Q: A helix of the Flavobacteriaceae DUF3052 domain-containing protein presents a phenylalanine to an antibody Fv. The target sequence is: MPSTSGYSGTPLAKKLGIKEGFSMLLYHSPEHYFNLFADLPENLSIHKTLIDKEFDFVHVFCTSIQELEEIAEKHKNCLKQNGMLWVSWPKGSSSIKTDLKREPVREHLLSIGLVDTKVAAIDEDWSGLKFVYRLKDRT

The starting Fv is: VH: EVQLVQSGAEVKKPGSSVKVSCKASGYTFLNNDIHWVRQAPGQGLEWIGEIFPLLDSPKYNQKFKDRATLTVDKSTSTAYMELSSLRSEDTAVYYCAREPSDPFSSGNSVWGQGTLVTVSS VL: DIQMTQSPSSVSASVGDRVTITCKASQSILSLLAWYQQKPGKSPKLLIYKASNLQSGVPSRFSDSGSGTDFTLTISSLQPEDFATYFCQQLDYLPLTFGGGTKVEIK

Folding the sequences together gives this model.
Amino acid sequence: MPSTSGYSGTPLAKKLGIKEGFSMLLYHSPEHYFNLFADLPENLSIHKTLIDKEFDFVHVFCTSIQELEEIAEKHKNCLKQNGMLWVSWPKGSSSIKTDLKREPVREHLLSIGLVDTKVAAIDEDWSGLKFVYRLKDRT
Amino acid sequence: EVQLVQSGAEVKKPGSSVKVSCKASGYTFLNNDIHWVRQAPGQGLEWIGEIFPLLDSPKYNQKFKDRATLTVDKSTSTAYMELSSLRSEDTAVYYCAREPSDPFSSGNSVWGQGTLVTVSS
Amino acid sequence: DIQMTQSPSSVSASVGDRVTITCKASQSILSLLAWYQQKPGKSPKLLIYKASNLQSGVPSRFSDSGSGTDFTLTISSLQPEDFATYFCQQLDYLPLTFGGGTKVEIK
Repeated sequence: MPSTSGYSGTPLAKKLGIKEGFSMLLYHSPEHYFNLFADLPENLSIHKTLIDKEFDFVHVFCTSIQELEEIAEKHKNCLKQNGMLWVSWPKGSSSIKTDLKREPVREHLLSIGLVDTKVAAIDEDWSGLKFVYRLKDRT
Repeated sequence: EVQLVQSGAEVKKPGSSVKVSCKASGYTFLNNDIHWVRQAPGQGLEWIGEIFPLLDSPKYNQKFKDRATLTVDKSTSTAYMELSSLRSEDTAVYYCAREPSDPFSSGNSVWGQGTLVTVSS
Repeated sequence: DIQMTQSPSSVSASVGDRVTITCKASQSILSLLAWYQQKPGKSPKLLIYKASNLQSGVPSRFSDSGSGTDFTLTISSLQPEDFATYFCQQLDYLPLTFGGGTKVEIK
């Protein structure tokens, strides 16, 4: 079943900014990740291994600050200049154990040169925060 | 229970092709990659490729790109690996496998029983 | 391709011994490595997935350490059922290459 969250009712793929033809990189995505979308665009290329500067859309799922710090820069380096990186961590209401909250996630991704632009619930267990390259660092 | 059941052993001549099947049960077939790995007698493991069934999206080890074809039949939850232009060095046990996508998904690794392919004249 | 160099190629040990197997990657793979056990005539069995994620049913005598390029698998007290060949596999870049294997033989 597709999930909508917050006040908008916007289907999740549109909320996350997934578009037709995107190359996408997933790190530790839940098995049900693709079941979350009623509106999944066509012609997506899905990857779980790294290729530098290849991806329009990267989504990482982390449960600890140590994990995030280990993987974040390599995943940033896989973004196209106009790509987006979603970082997800377990919600406080989730049974998934974590030491992550929005603030540590934001602080780390800012420290490696990205800026946050949007927050969203992914599903009942996961929150997400969207990051992009700063305008001055593109092109 | 998660299971991967492969087709039986085959004996092939050089120059021919083989198609090994891998029938999945006990999990959401469409949402999980299937990997193909082979092992020549007395040798190590060699990754052939993977396929994401939802999008019918194969990826190959470059070594096999021109001879291997990975496909799925979504209606029967079956993955296939076809290897063409067989040579004697292709004699191996061929495995399909489903591996965990994340570390908090316990108990999700499953390998098929293996399919011996013997290439001899 | 990322080369995975595994050592030793074989080891003979007694029940109760501590056995250490190493795997070295030709470039950093972070912690994206898996360890497998394979007994003669059987499919590989995943032991540890992406550092410290011991699979269900795998005894606690199996552990791993390392990140970057240098990784170890340790069997803290070898048991008769641990006679097998062990493989590492890197999970960071395609193709998903395996180490050459380490055959553990019980004296």

How do they meet?

A: Numbered sequentially along each chain, that residue is target Phe34, covered by heavy-chain Phe52 and Leu54. The heavy chain also forms salt bridges with target Glu31 and Lys48, while the light chain sits around target Leu50 and Lys74. All structures and binding outcomes here are predictions, with no measured affinities behind them.

Q: What happens with asparagine in place of heavy-chain Ser101, serine in place of heavy-chain Phe104 and alanine in place of light-chain Leu30?

A: Predicted affinity decreases sharply. In CDR-H3, Ser101 hydrogen-bonds to the backbone of target Ser29, and Phe104 rests against target Thr63 and Trp126. Leu30, in CDR-L1, meets target Glu70, Ile71 and Lys74. The variant cannot be placed reliably, perhaps because two hydrophobic side chains shrink together.

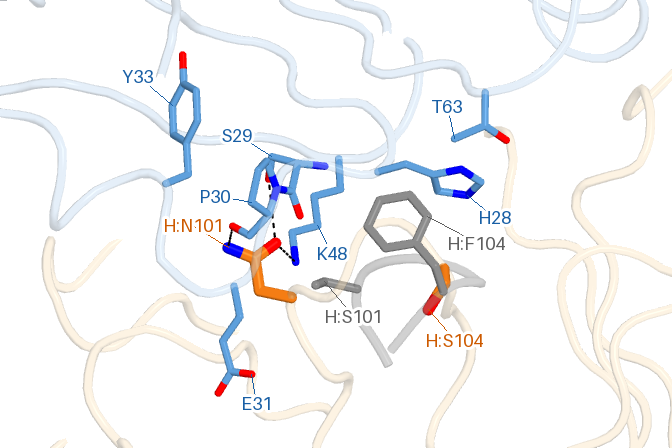
Asparagine and serine in place of heavy-chain Ser101 and Phe104, with old side chains gray, new ones orange and target residues, including Ser29 and Thr63, blue. Only one of the repeated predictions is pictured each time, with dashes for its possible hydrogen bonds; a bond that most other predictions lack is treated as absent in the text.

Q: And tyrosine in place of light-chain Asp92?

A: It is predicted to improve binding and becomes the incumbent, the best design so far. Either residue at this CDR-L3 position lies against target Leu50 and shares a backbone hydrogen bond with it. Target Lys74 loses its salt bridge to Asp92 and its bond to light-chain Ser28. The ring may cover Leu50 better, but the contacts alone do not explain the gain.

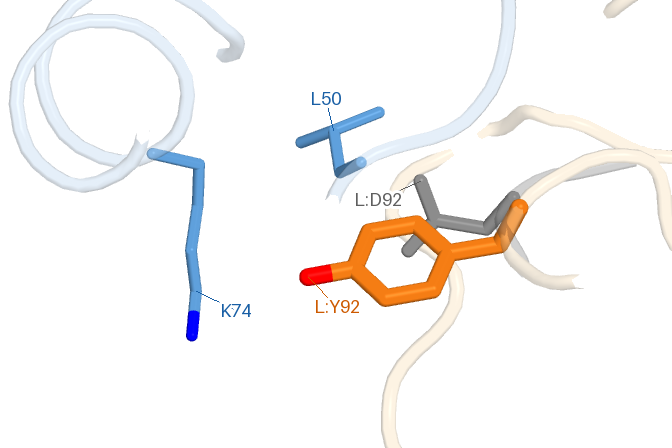
Tyrosine in place of light-chain Asp92, beside target Leu50 and Lys74.

Q: What about leucine in place of heavy-chain Glu99?

A: That is expected to hurt badly. This CDR-H3 glutamate has no lasting target contact, yet the variant has no dependable binding geometry. The cause may be indirect, such as altered loop shape.

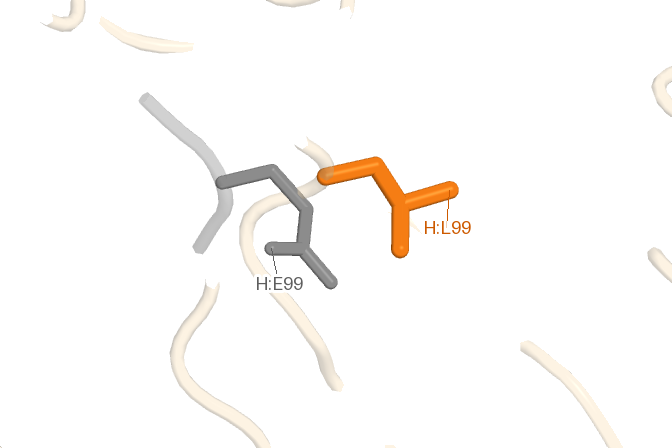
Leucine in place of heavy-chain Glu99, with no target residue near enough to draw.

Q: How about valine and arginine in place of heavy-chain Phe104 and Ser105, with glutamate in place of light-chain Leu30?

A: The variant comes out far behind in the prediction. In the incumbent, Phe104 meets target Thr63 and Trp126, Ser105 grazes target Glu31, and Leu30 leans on target Lys74. No convincing complex emerges. Shrinking the ring and adding charges may spoil the fit, but their effects cannot be separated.

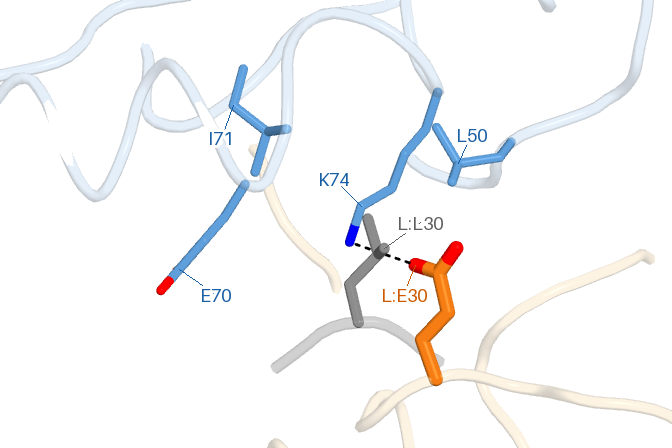
Glutamate in place of light-chain Leu30, near target Glu70, Ile71 and Lys74.

Q: Suppose there is asparagine in place of heavy-chain Thr28, leucine in place of heavy-chain Asn108 and aspartate in place of light-chain Tyr92?

A: This is predicted to impair binding severely. Neither new heavy-chain residue holds the target, and Asp92 trades packing against target Leu50 for the salt bridge to target Lys74. The Fv shifts, gaining contacts in CDR-H2, while heavy-chain Asn31 and Asn32 lose their bonds to target Glu31. That loss may outweigh the gains.

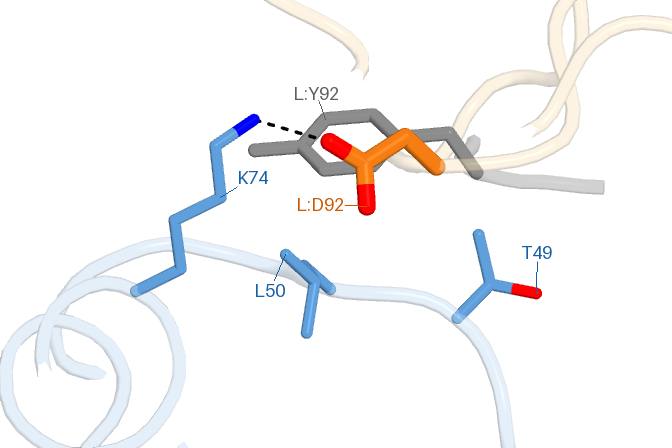
Aspartate in place of light-chain Tyr92, with target Thr49, Leu50 and Lys74.

Q: What does glutamine in place of light-chain Leu91 do?

A: It is predicted to diminish binding greatly. Leu91 only brushes target Thr49, yet the variant lacks a trustworthy placement. The leucine may support CDR-L3 from within, a role that a polar amide would fill poorly.

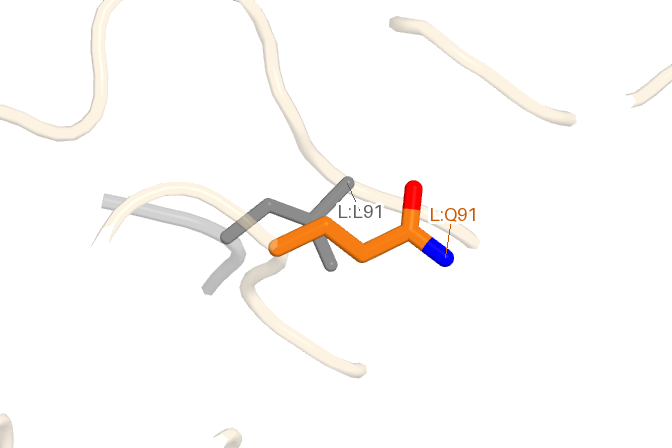
Glutamine in place of light-chain Leu91, with no target residue within drawing range.

Q: And that same substitution alongside histidine and arginine in place of heavy-chain Leu54 and Ser105?

A: Predicted affinity decreases steeply. Leu54 normally covers target Phe34 and Ser105 skims target Glu31, but the new contacts are too uncertain to describe. Since the glutamine is damaging alone, this says little about the other two.

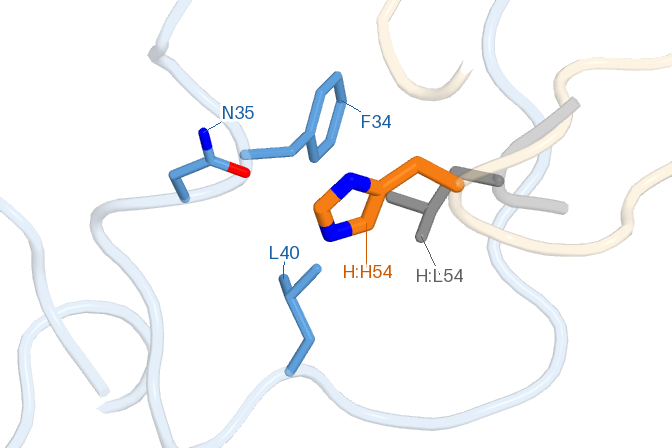
Histidine in place of heavy-chain Leu54, near target Phe34, Asn35 and Leu40.

Q: What of glycine and threonine in place of heavy-chain Ser101 and Ser106, plus valine in place of light-chain Leu94?

A: Together they are expected to hurt greatly. Ser101 lightly touches target His28, Ser29 and Glu31, Ser106 has no steady partner, and Leu94 sits against target Thr49. Glycine might loosen CDR-H3 and valine might fall short, but no reliable complex is available to check.

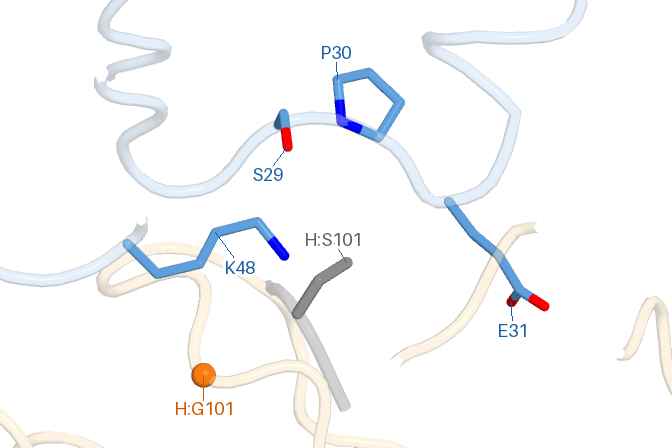
Glycine in place of heavy-chain Ser101, overlaid on the incumbent's pose near target Ser29, Pro30 and Glu31.

Q: How do asparagine and tyrosine in place of heavy-chain Thr28 and Glu99 fare, with aspartate in place of light-chain Tyr92?

A: They come out ahead in the prediction, and all three enter the incumbent. In CDR-H1, Asn28 grazes target Asn35 as well as Glu31. Tyr99, like the glutamate, makes no steady contact, and Asp92 keeps only the backbone bond to target Leu50. Light-chain Leu32 gains contact with target Tyr27, while light-chain Ser31 loses its backbone bond to target Glu70. The earlier variant sharing Asn28 and Asp92 falls far behind, so Tyr99 may help indirectly, that variant's Leu108 may hurt, or both.

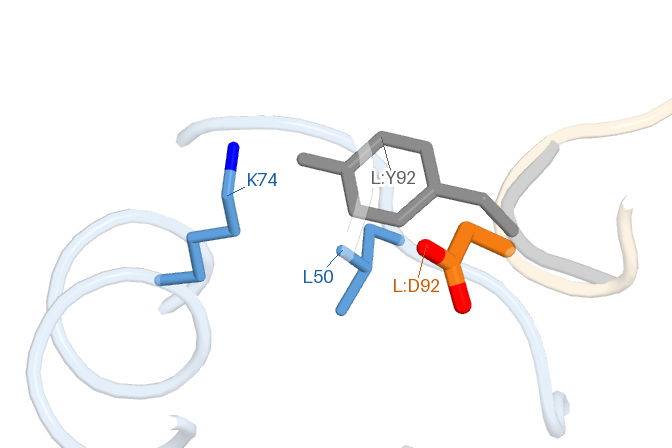
Aspartate in place of light-chain Tyr92, beside target Leu50 and Lys74.

Q: What follows from valine and glycine in place of heavy-chain Phe52 and Ser101, with glutamate in place of light-chain Leu94?

A: The combination is predicted to impair binding heavily. It removes the ring against target Phe34, the serine near target Ser29 and the leucine against target Thr49. Lost hydrophobic packing is a plausible cause, though the variant has no credible docking.

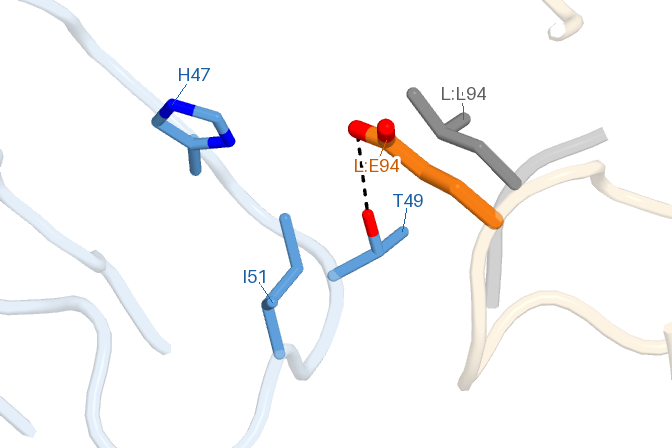
Glutamate in place of light-chain Leu94, near target His47, Thr49 and Ile51.

Q: And valine in place of heavy-chain Leu54?

A: Predicted affinity decreases drastically. This CDR-H2 leucine presses against target Phe34, and with valine the binding mode is unresolved. Valine is also hydrophobic, but shorter and branched nearer the backbone, which suggests that reach and shape matter here.

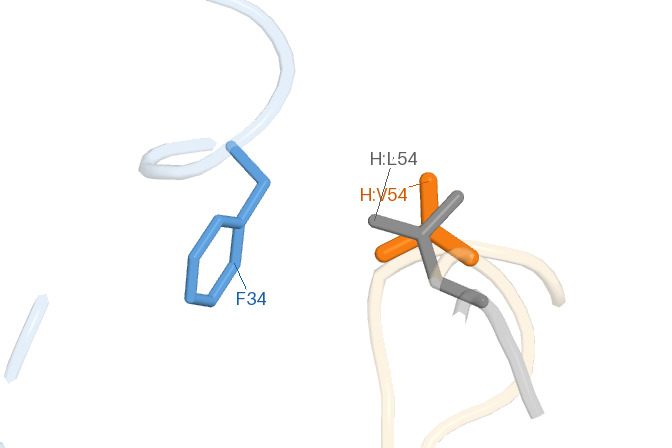
Valine in place of heavy-chain Leu54, beside target Phe34.

Q: What about glutamine in place of heavy-chain Ser57?

A: It is predicted to boost binding and joins the incumbent. Serine at this CDR-H2 position has no steady contact, whereas glutamine hydrogen-bonds to the backbone of target Leu44 and Ile46 and lies against Ser45 between them. Its extra length probably brings the amide within reach of the strand's edge.

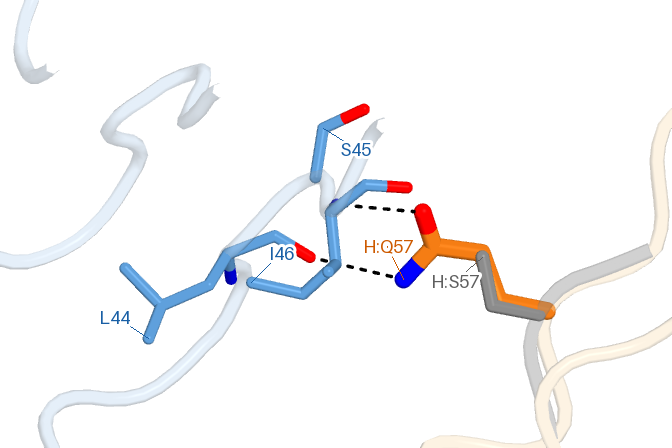
Glutamine in place of heavy-chain Ser57, with target Leu44, Ser45 and Ile46.

Q: How about aspartate in place of heavy-chain Lys59, with phenylalanine and glutamine in place of light-chain Asp92 and Leu94?

A: That comes out far behind in the prediction. Lys59 bonds to the backbone of target Ile46 and lies along target His47; aspartate bonds only to His47. Phe92 adds packing against target Leu50 and Lys74, and Gln94 keeps target Thr49 while adding Ile51 and a backbone bond to Leu50. Losing the lysine's hold on the strand may outweigh these additions, but no variant isolates it.

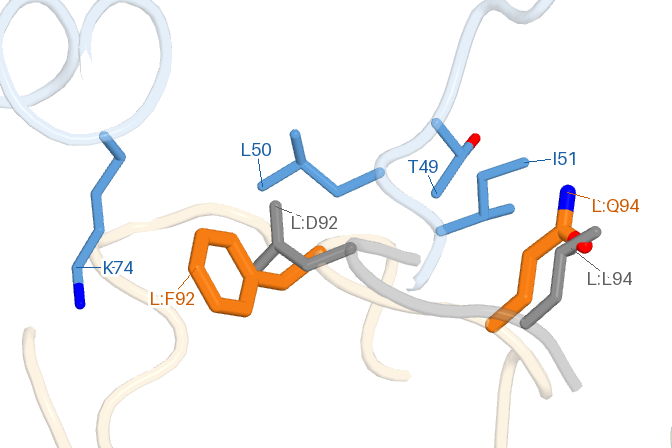
Phenylalanine and glutamine in place of light-chain Asp92 and Leu94, near target Thr49, Leu50, Ile51 and Lys74.

Q: And phenylalanine in place of light-chain Lys50?

A: Predicted affinity is about unchanged, so the incumbent stays. This CDR-L2 lysine hydrogen-bonds to target Tyr27 and pairs with target Glu70. Phenylalanine instead rests on target His28, while light-chain Leu30 and Ser31 pick up Glu70, apparently an even exchange.

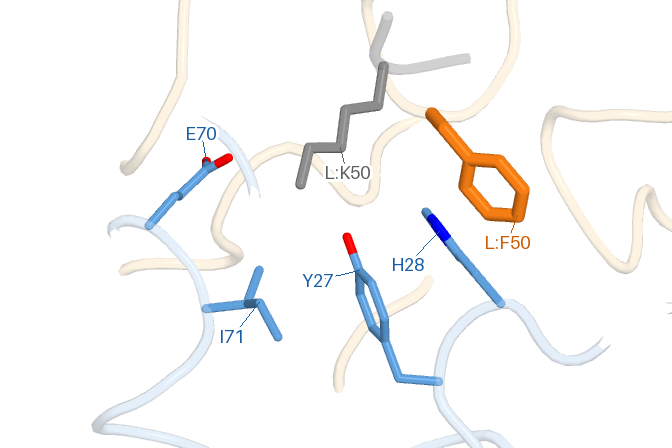
Phenylalanine in place of light-chain Lys50, near target Tyr27, His28 and Glu70.

Q: Which design is best overall?

A: The one with asparagine, glutamine and tyrosine in place of heavy-chain Thr28, Ser57 and Glu99. It comes out far ahead of the start in the prediction, with a confidently modelled interface where Asn28 hydrogen-bonds to target Asn35. Its sequence is: VH: EVQLVQSGAEVKKPGSSVKVSCKASGYNFLNNDIHWVRQAPGQGLEWIGEIFPLLDQPKYNQKFKDRATLTVDKSTSTAYMELSSLRSEDTAVYYCARYPSDPFSSGNSVWGQGTLVTVSS VL: DIQMTQSPSSVSASVGDRVTITCKASQSILSLLAWYQQKPGKSPKLLIYKASNLQSGVPSRFSDSGSGTDFTLTISSLQPEDFATYFCQQLDYLPLTFGGGTKVEIK

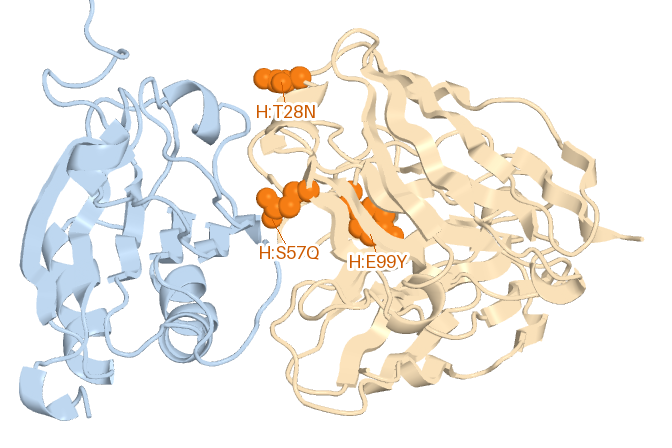
The final complex, target pale blue and binder pale orange, with side chains that differ from the start as orange spheres.

Q: What does this target want from a binder?

A: The predictions favor large hydrophobic residues, heavy-chain Phe52 and Leu54, over target Phe34, and long polar ones, heavy-chain Gln57 and Lys59, along the backbone around target Ile46. The preferred design holds target Glu31 and Asn35 with CDR-H1 asparagines, and pairs heavy-chain Arg98 and Asp33 with target Glu31 and Lys48. It also carries heavy-chain Tyr99 and Phe104 and light-chain Leu30 and Leu94, though their individual contributions are uncertain. Light-chain positions 50 and 92 accept charged or aromatic residues. The predictions argue against shortening heavy-chain Leu54, putting leucine at heavy-chain position 99 or making light-chain Leu91 polar.